The target was the crAss001_48 related protein from Tenacibaculum piscium.

Target sequence: MNELRTKLITEANELNEKIDKLATFMDTDAFYEIDPLQSMLLGIQLNSMLSYYKTLETRVELMDVR

Starting nanobody, numbered sequentially along the chain: QVQLQESGGGLVQPGGSLRLSCAASGRTSDIIRMSWFRQAPGKEREFVATAGRLPGSTFYADSVQGRFTVSRDNAKNTVYLQMNSLKPEDTAVYYCAILTYSADTGARTYWGQGTQVTVSS

Nothing was tested experimentally, and all structures and effects on binding are the predictions of a model.

## Mutant 1: I32V/S57G

Should I32V/S57G be adopted, the model predicted, the target would be held more tightly. The starting nanobody could not be placed reliably on the target, whereas here Val32 in CDR1 rested against the target's Leu50 and Tyr53, and Gly57 in CDR2 grazed its Asn13. Valine suits such a hydrophobic patch, although the gain could not be assigned to either substitution. This mutant became the parent sequence.

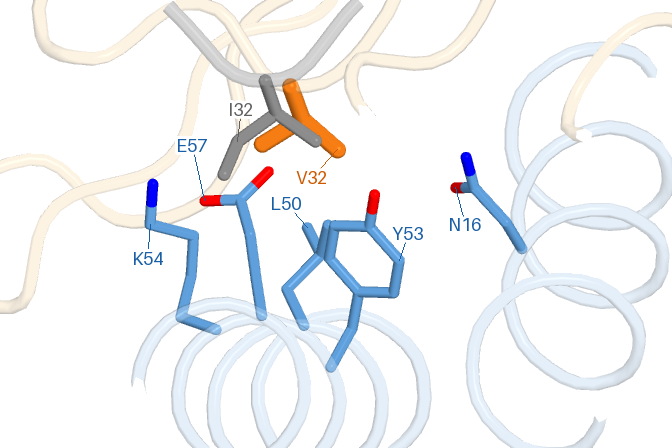
I32V near target Leu50 and Tyr53, with the old side chain in gray, the new one in orange and target residues in blue. Here and below, any dashes link polar atoms that lie close in one sampled model; the text follows the consensus of the predictions, so the two can differ.

## Mutant 2: R53Y/G57M

With R53Y/G57M applied, predicted binding was greatly reduced. In the parent sequence, Arg53 of CDR2 had formed salt bridges with the target's Glu57 and Glu61. The mutant had no dependable binding geometry, so the effect of an aromatic ring beside these acids could not be separated from that of a long side chain replacing Gly57.

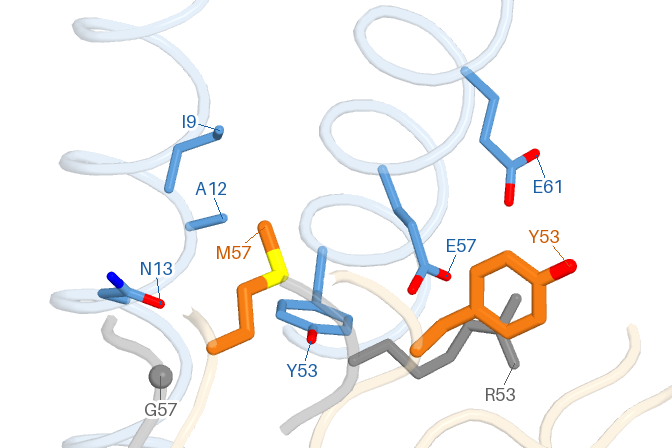
R53Y/G57M, shown with target Asn13, Tyr53, Glu57 and Glu61.

## Mutant 3: P55T/G57S

If P55T/G57S were made, the binder was expected to bind the target worse. The backbone of Pro55 in CDR2 had hydrogen-bonded to the target's Asn13, with Gly57 close by, but the mutant's placement was uncertain. Proline restricts a backbone and glycine permits unusual turns, so either replacement may have disturbed the shape of the loop.

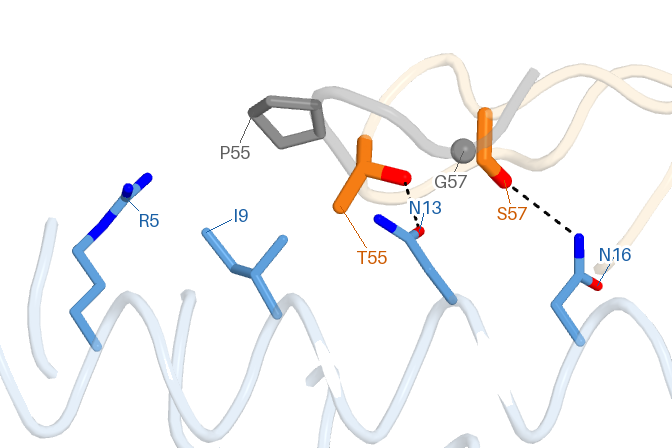
P55T/G57S, shown with target Ile9, Asn13 and Asn16.

## Mutant 4: F59L/L99A

Should F59L/L99A be adopted, the modelled hold on the target would be weaker. Phe59 in CDR2 had lain against the target's Asn13 and Glu17, while Leu99 in CDR3 had brushed its Ile19 and Leu50. No reliable complex emerged. Both substitutions shrank a nonpolar side chain, which may have left too little surface against the target's helices.

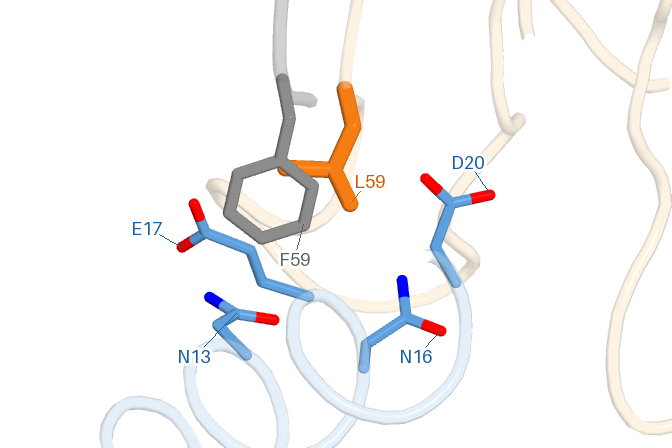
F59L, shown with target Asn13, Asn16, Glu17 and Asp20.

## Mutant 5: R53W

With R53W applied, computed binding was reduced. Tryptophan could not reproduce the binder arginine's salt bridges to the target's Glu57 and Glu61, and the mutant could not be positioned with confidence. A bulky, rigid ring was probably a poor fit beside this acidic surface, although the result did not show that a positive charge was required.

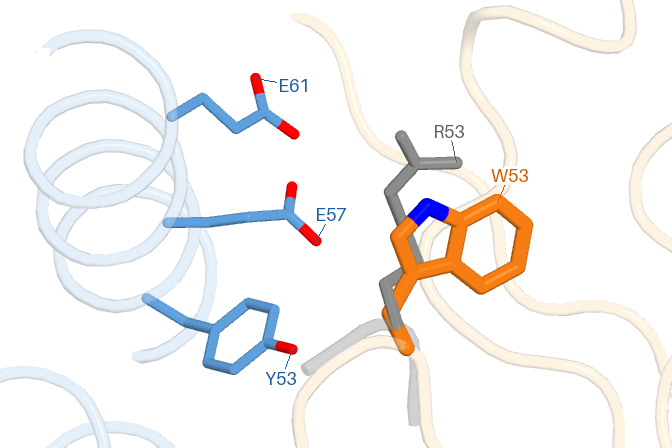
R53W, shown with target Tyr53, Glu57 and Glu61.

## Mutant 6: G57R/F59I

If G57R/F59I were made, the binder was predicted to bind far worse. The pair placed a long, charged side chain where glycine had skimmed the target's Asn13, and removed the ring that had covered Asn13 and Glu17. The geometry was again unresolved, leaving crowding and lost aromatic contact as equally possible causes.

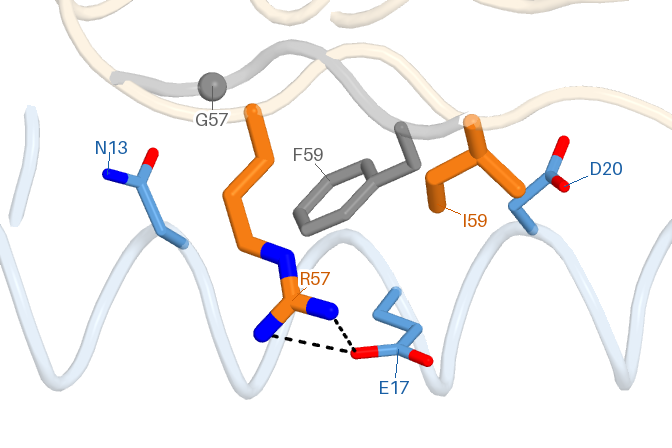
G57R/F59I, shown with target Asn13, Glu17 and Asp20.

## Mutant 7: R33Q

Should R33Q be adopted, the target was expected to be held much more tightly. Arg33 in CDR1 had hydrogen-bonded to the side chain and backbone of the target's Asn16, pressed against Asn16 and Asp20, and formed a salt bridge with Asp20. Glutamine preserved everything except the salt bridge, suggesting that a shorter, neutral side chain fitted better, perhaps because charged groups are costly to bury.

Elsewhere, the binder's Glu44 reached the target's Thr28 and hydrogen-bonded to the backbone of Asp29, despite the nearby like charge, while the binder's Gly56 and Phe59 lost contact with Asn13. The mutant was carried forward as the parent sequence.

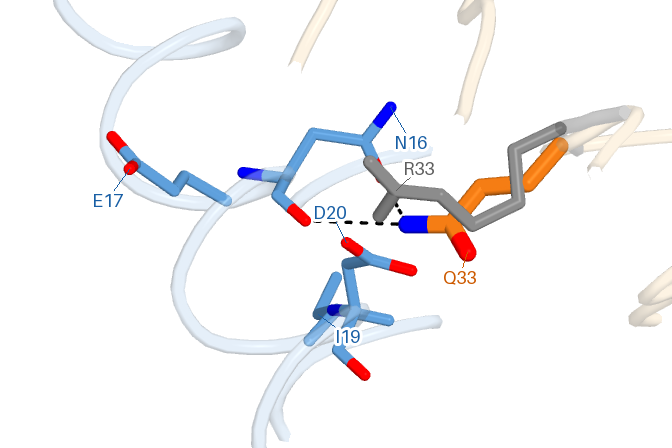
R33Q, shown with target Asn16, Glu17, Ile19 and Asp20.

## Mutant 8: Q33N/F59W

With Q33N/F59W applied, predicted binding was enhanced. The binder's Asn33 retained only a hydrogen bond to the target's Asn16. Trp59 covered Asn16 and Glu17 as phenylalanine had, and added a hydrogen bond to Glu17, which its indole NH is suited to donate. The binder's Leu54 also met the target's Tyr53, and Glu44 withdrew from Thr28 and Asp29. Neither substitution was tested alone, and both entered the parent sequence.

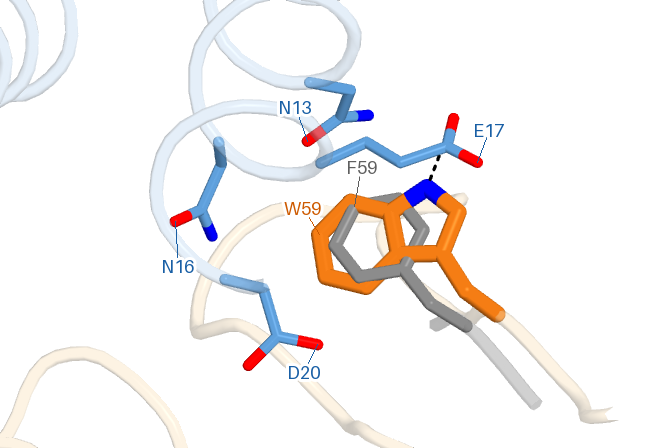
F59W, shown with target Asn13, Asn16, Glu17 and Asp20.

## Mutant 9: S35Y/Y101F

If S35Y/Y101F were made, the binder would bind far worse, according to the model. Ser35 in CDR1 had only just reached the target's Asp20, whereas tyrosine lay against it and formed a hydrogen bond. In CDR3, Phe101 kept the tyrosine's contacts with the target's Asn47, Leu50 and Ser51 but lost Lys54. These changes did not readily explain so large a decline, although crowding near Asp20 was possible.

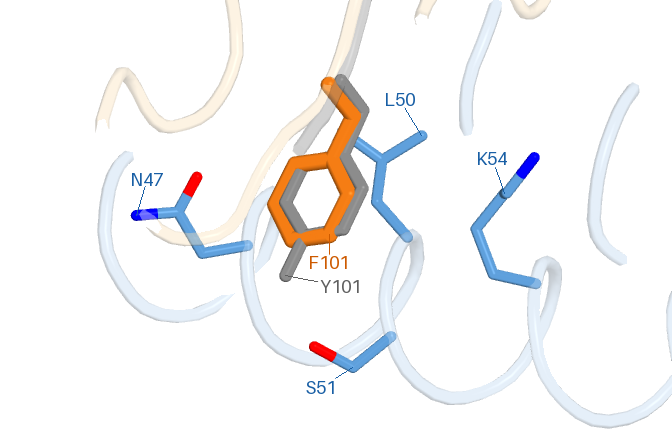
Y101F, shown with target Asn47, Leu50, Ser51 and Lys54.

## Mutant 10: T50Y/L54R

Should T50Y/L54R be adopted, the predicted hold on the target would be much weaker. In CDR2, Thr50 had sat against the target's Asp20 and hydrogen-bonded to it, and Leu54 had leaned on the target's Tyr53. The model found no convincing arrangement for the mutant. Tyrosine may have been too large for the first site, or arginine too polar for the second.

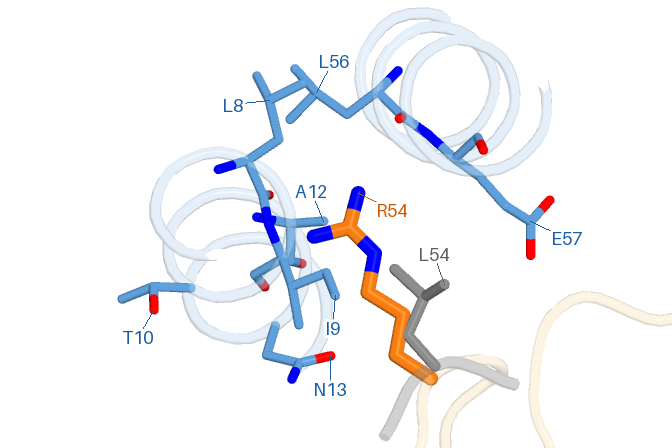
L54R, with the mutant overlaid on the parent sequence's pose, near target Ile9, Ala12, Asn13 and Glu57.

## Mutant 11: V32I/A107F

With V32I/A107F applied, computed binding was roughly maintained. The binder's Ile32 touched the target's Leu50 and Tyr53 just as valine had. In CDR3, Ala107 had contacted the target's Leu46 and made a backbone hydrogen bond to Asn47. Phenylalanine spread across Met26, Gly43, Leu46, Asn47 and Leu50 but lacked that bond, so added surface may have been offset by a lost polar contact. The parent sequence was retained.

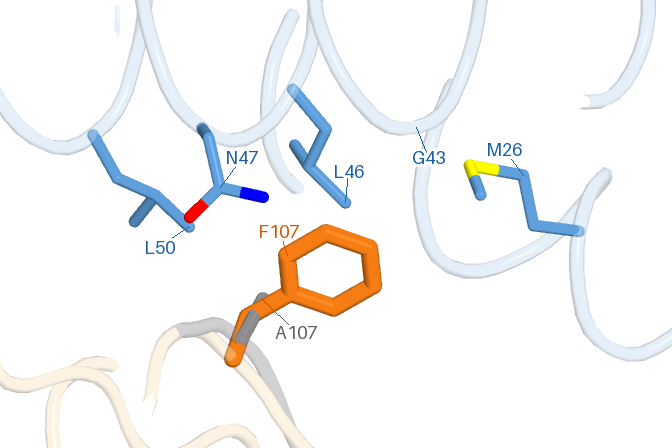
A107F, shown with target Met26, Gly43, Leu46, Asn47 and Leu50.

## Mutant 12: N33R/Y101L

If N33R/Y101L were made, the binder was expected to bind far worse. Arg33 traded the hydrogen bond to the target's Asn16 for a salt bridge with Asp20, and Leu101 reached Leu50 and Ser51 but no longer Asn47 or Lys54. The binder's Phe47, Pro55 and Gly56 gained contacts, while Phe37, Thr50 and Leu54 lost some. The decline agreed with the earlier benefit of removing Arg33, although Y101L may have contributed.

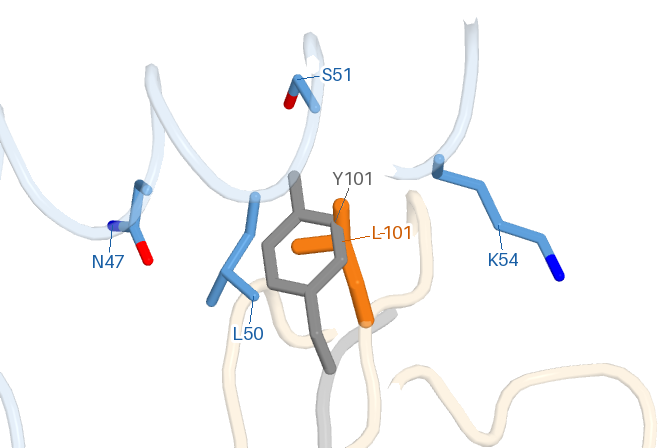
Y101L, shown with target Asn47, Leu50, Ser51 and Lys54.

## Mutant 13: T50R

Should T50R be adopted, the model indicated, the target would be held far more weakly. Arginine replaced the threonine's hydrogen bond to the target's Asp20 with a salt bridge. Meanwhile, the binder's framework residues Phe37 and Trp111 lost their packing against the target's Thr24 and Asp27, respectively. The longer side chain may have propped the surfaces apart, at a cost that charge pairing could not repay.

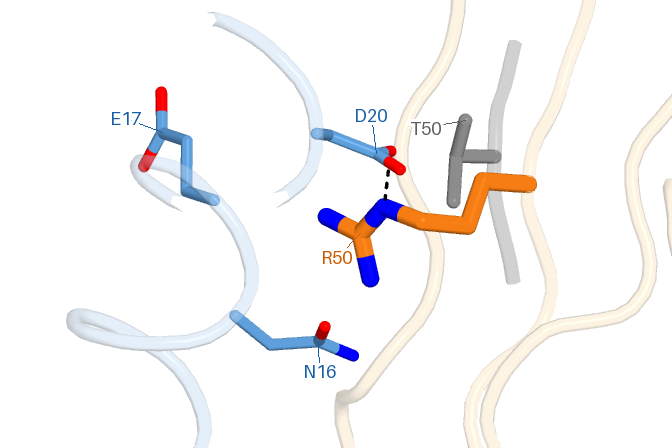
T50R, shown with target Asn16, Glu17 and Asp20.

## Mutant 14: V32K/N33S

With V32K/N33S applied, predicted binding was sharply reduced. Lys32 still lay along the target's Leu50 and Tyr53, and added a hydrogen bond to Asn16 and a salt bridge to Asp20. Ser33 hydrogen-bonded to both Asn16 and Asp20. However, the binder's Thr50 lost Asp20 and its Leu54 lost Tyr53, suggesting that the new polar contacts displaced more useful ones.

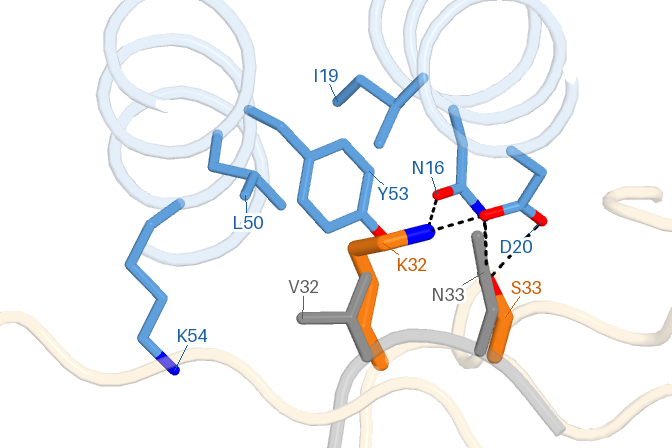
V32K/N33S, shown with target Asn16, Asp20, Leu50 and Tyr53.

## Mutant 15: G57V/L99Y

If G57V/L99Y were made, the binder was predicted to bind much worse. In the parent sequence, Gly57 lay at the edge of the target's Asn13 and Leu99 rested on its Ala23. Both substitutions added bulk, and no trustworthy placement was obtained. Valine may have strained the CDR2 loop, or tyrosine may have overfilled the space beside Ala23.

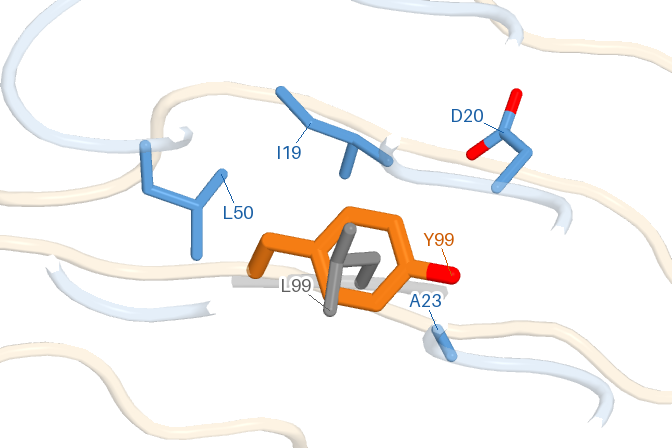
L99Y, shown with target Ile19, Asp20, Ala23 and Leu50.

## Mutant 16: L99D/Y101F

Should L99D/Y101F be adopted, the target was expected to be held more weakly. Asp99 gave up the leucine's nonpolar contact with the target's Ala23 and brought a negative charge close to Asp20, where repulsion was likely. Phe101 kept Leu50, Ser51 and Lys54 but lost Asn47, as did the backbone of the binder's Ala107. Either substitution could have contributed.

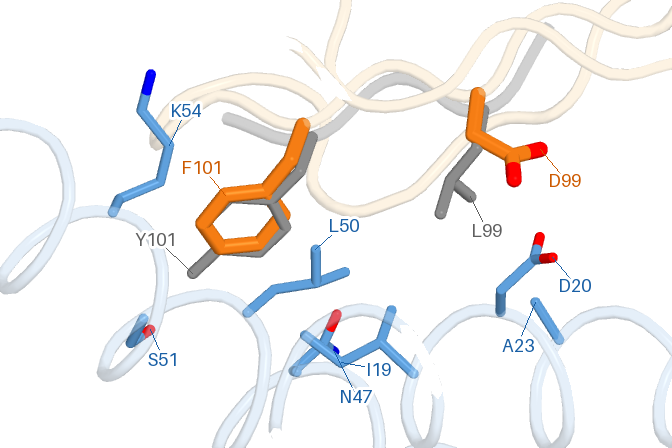
L99D/Y101F, shown with target Asp20, Ala23, Asn47 and Leu50.

## Mutant 17: V32I/Y101N

With V32I/Y101N applied, modelled binding was approximately maintained. Ile32 only brushed the target's Asn16 and Tyr53, and Asn101 kept Leu50 alone of the tyrosine's partners. The binder's Ala107 lost Leu46 and Asn47, and Trp111 no longer lay against Asp27. The thinner interface did not explain the unchanged outcome, which cautioned against treating Tyr101 as indispensable. Neither substitution was kept.

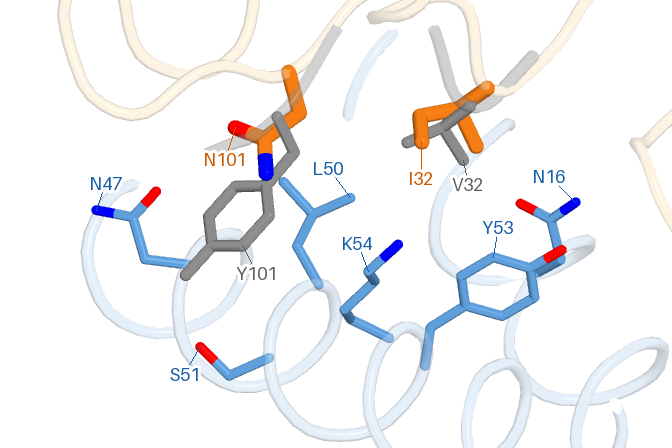
V32I/Y101N, shown with target Asn16, Asn47, Leu50, Tyr53 and Lys54.

## Mutant 18: R53G

If R53G were made, the binder was expected to bind about equally well. The binder's Arg53 had by now retained only Glu57 as a salt-bridge partner on the target, and glycine made merely glancing contact with Glu57 and Tyr53. The salt bridge therefore seemed to contribute little. The earlier decline with tryptophan, albeit in a different parent sequence, more plausibly reflected bulk than lost charge. Arginine was retained.

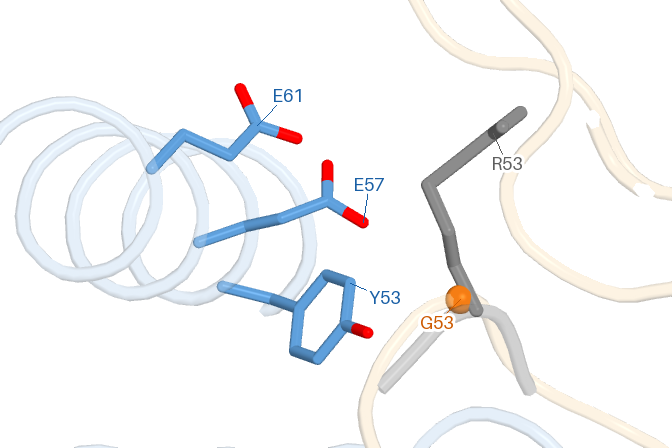
R53G, shown with target Tyr53, Glu57 and Glu61.

## Mutant 19: V32R

Should V32R be adopted, the computed hold on the target would be weaker. Arginine abandoned the valine's contacts with the target's Leu50 and Tyr53 and brought a positive charge near Lys54, from which the binder's Tyr101 also withdrew. Lost hydrophobic contact and repulsion were both plausible causes, and the parent sequence stood.

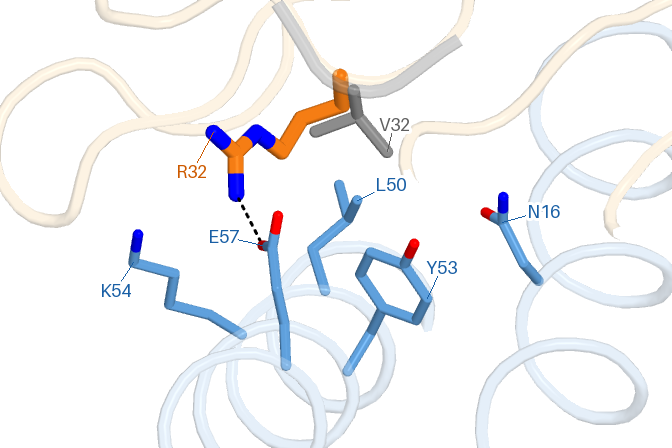
V32R, shown with target Leu50, Tyr53 and Lys54.

## The resulting design

The best design overall was mutant 8, which differed from the start by I32V/R33N/S57G/F59W. It was predicted to bind far better than the starting nanobody, through a confidently modelled interface.

Final sequence: QVQLQESGGGLVQPGGSLRLSCAASGRTSDIVNMSWFRQAPGKEREFVATAGRLPGGTWYADSVQGRFTVSRDNAKNTVYLQMNSLKPEDTAVYYCAILTYSADTGARTYWGQGTQVTVSS

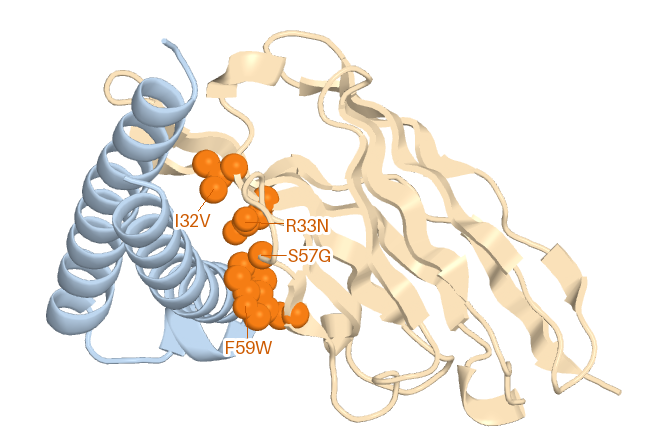
The whole final complex, with the target in pale blue, the binder in pale orange and side chains differing from the start as orange spheres.

Around the target's Asn16 and Asp20, the predictions favored compact, neutral hydrogen-bonding side chains, as in the binder's Asn33 and Thr50. The clearest evidence came from single substitutions: removing arginine at position 33 greatly improved predicted binding, and introducing it at position 50 greatly impaired it. Despite the charge of Asp20, salt bridges to it consistently accompanied poorer designs.

Against the target's Leu50 and Tyr53, the predictions favored a small aliphatic residue at binder position 32, supported by Leu54. The best design also had a large aromatic at position 59 over the target's Asn16 and Glu17, Pro55 and Gly57 beside Asn13, and a medium-sized nonpolar residue at position 99 against Ala23. These preferences were less certain because they rested on paired substitutions.

The binder's Tyr101 and Ala107 covered the target helix from Leu46 to Lys54, while framework Phe37 and Trp111 met Thr24 and Asp27. Binder positions 53, 101 and 107 each tolerated at least one very different side chain. The predictions argued for avoiding positive charge at binder positions 32, 33 and 50 and large rings at 53, and, more tentatively, added bulk at 35 and 57 and an acid at 99.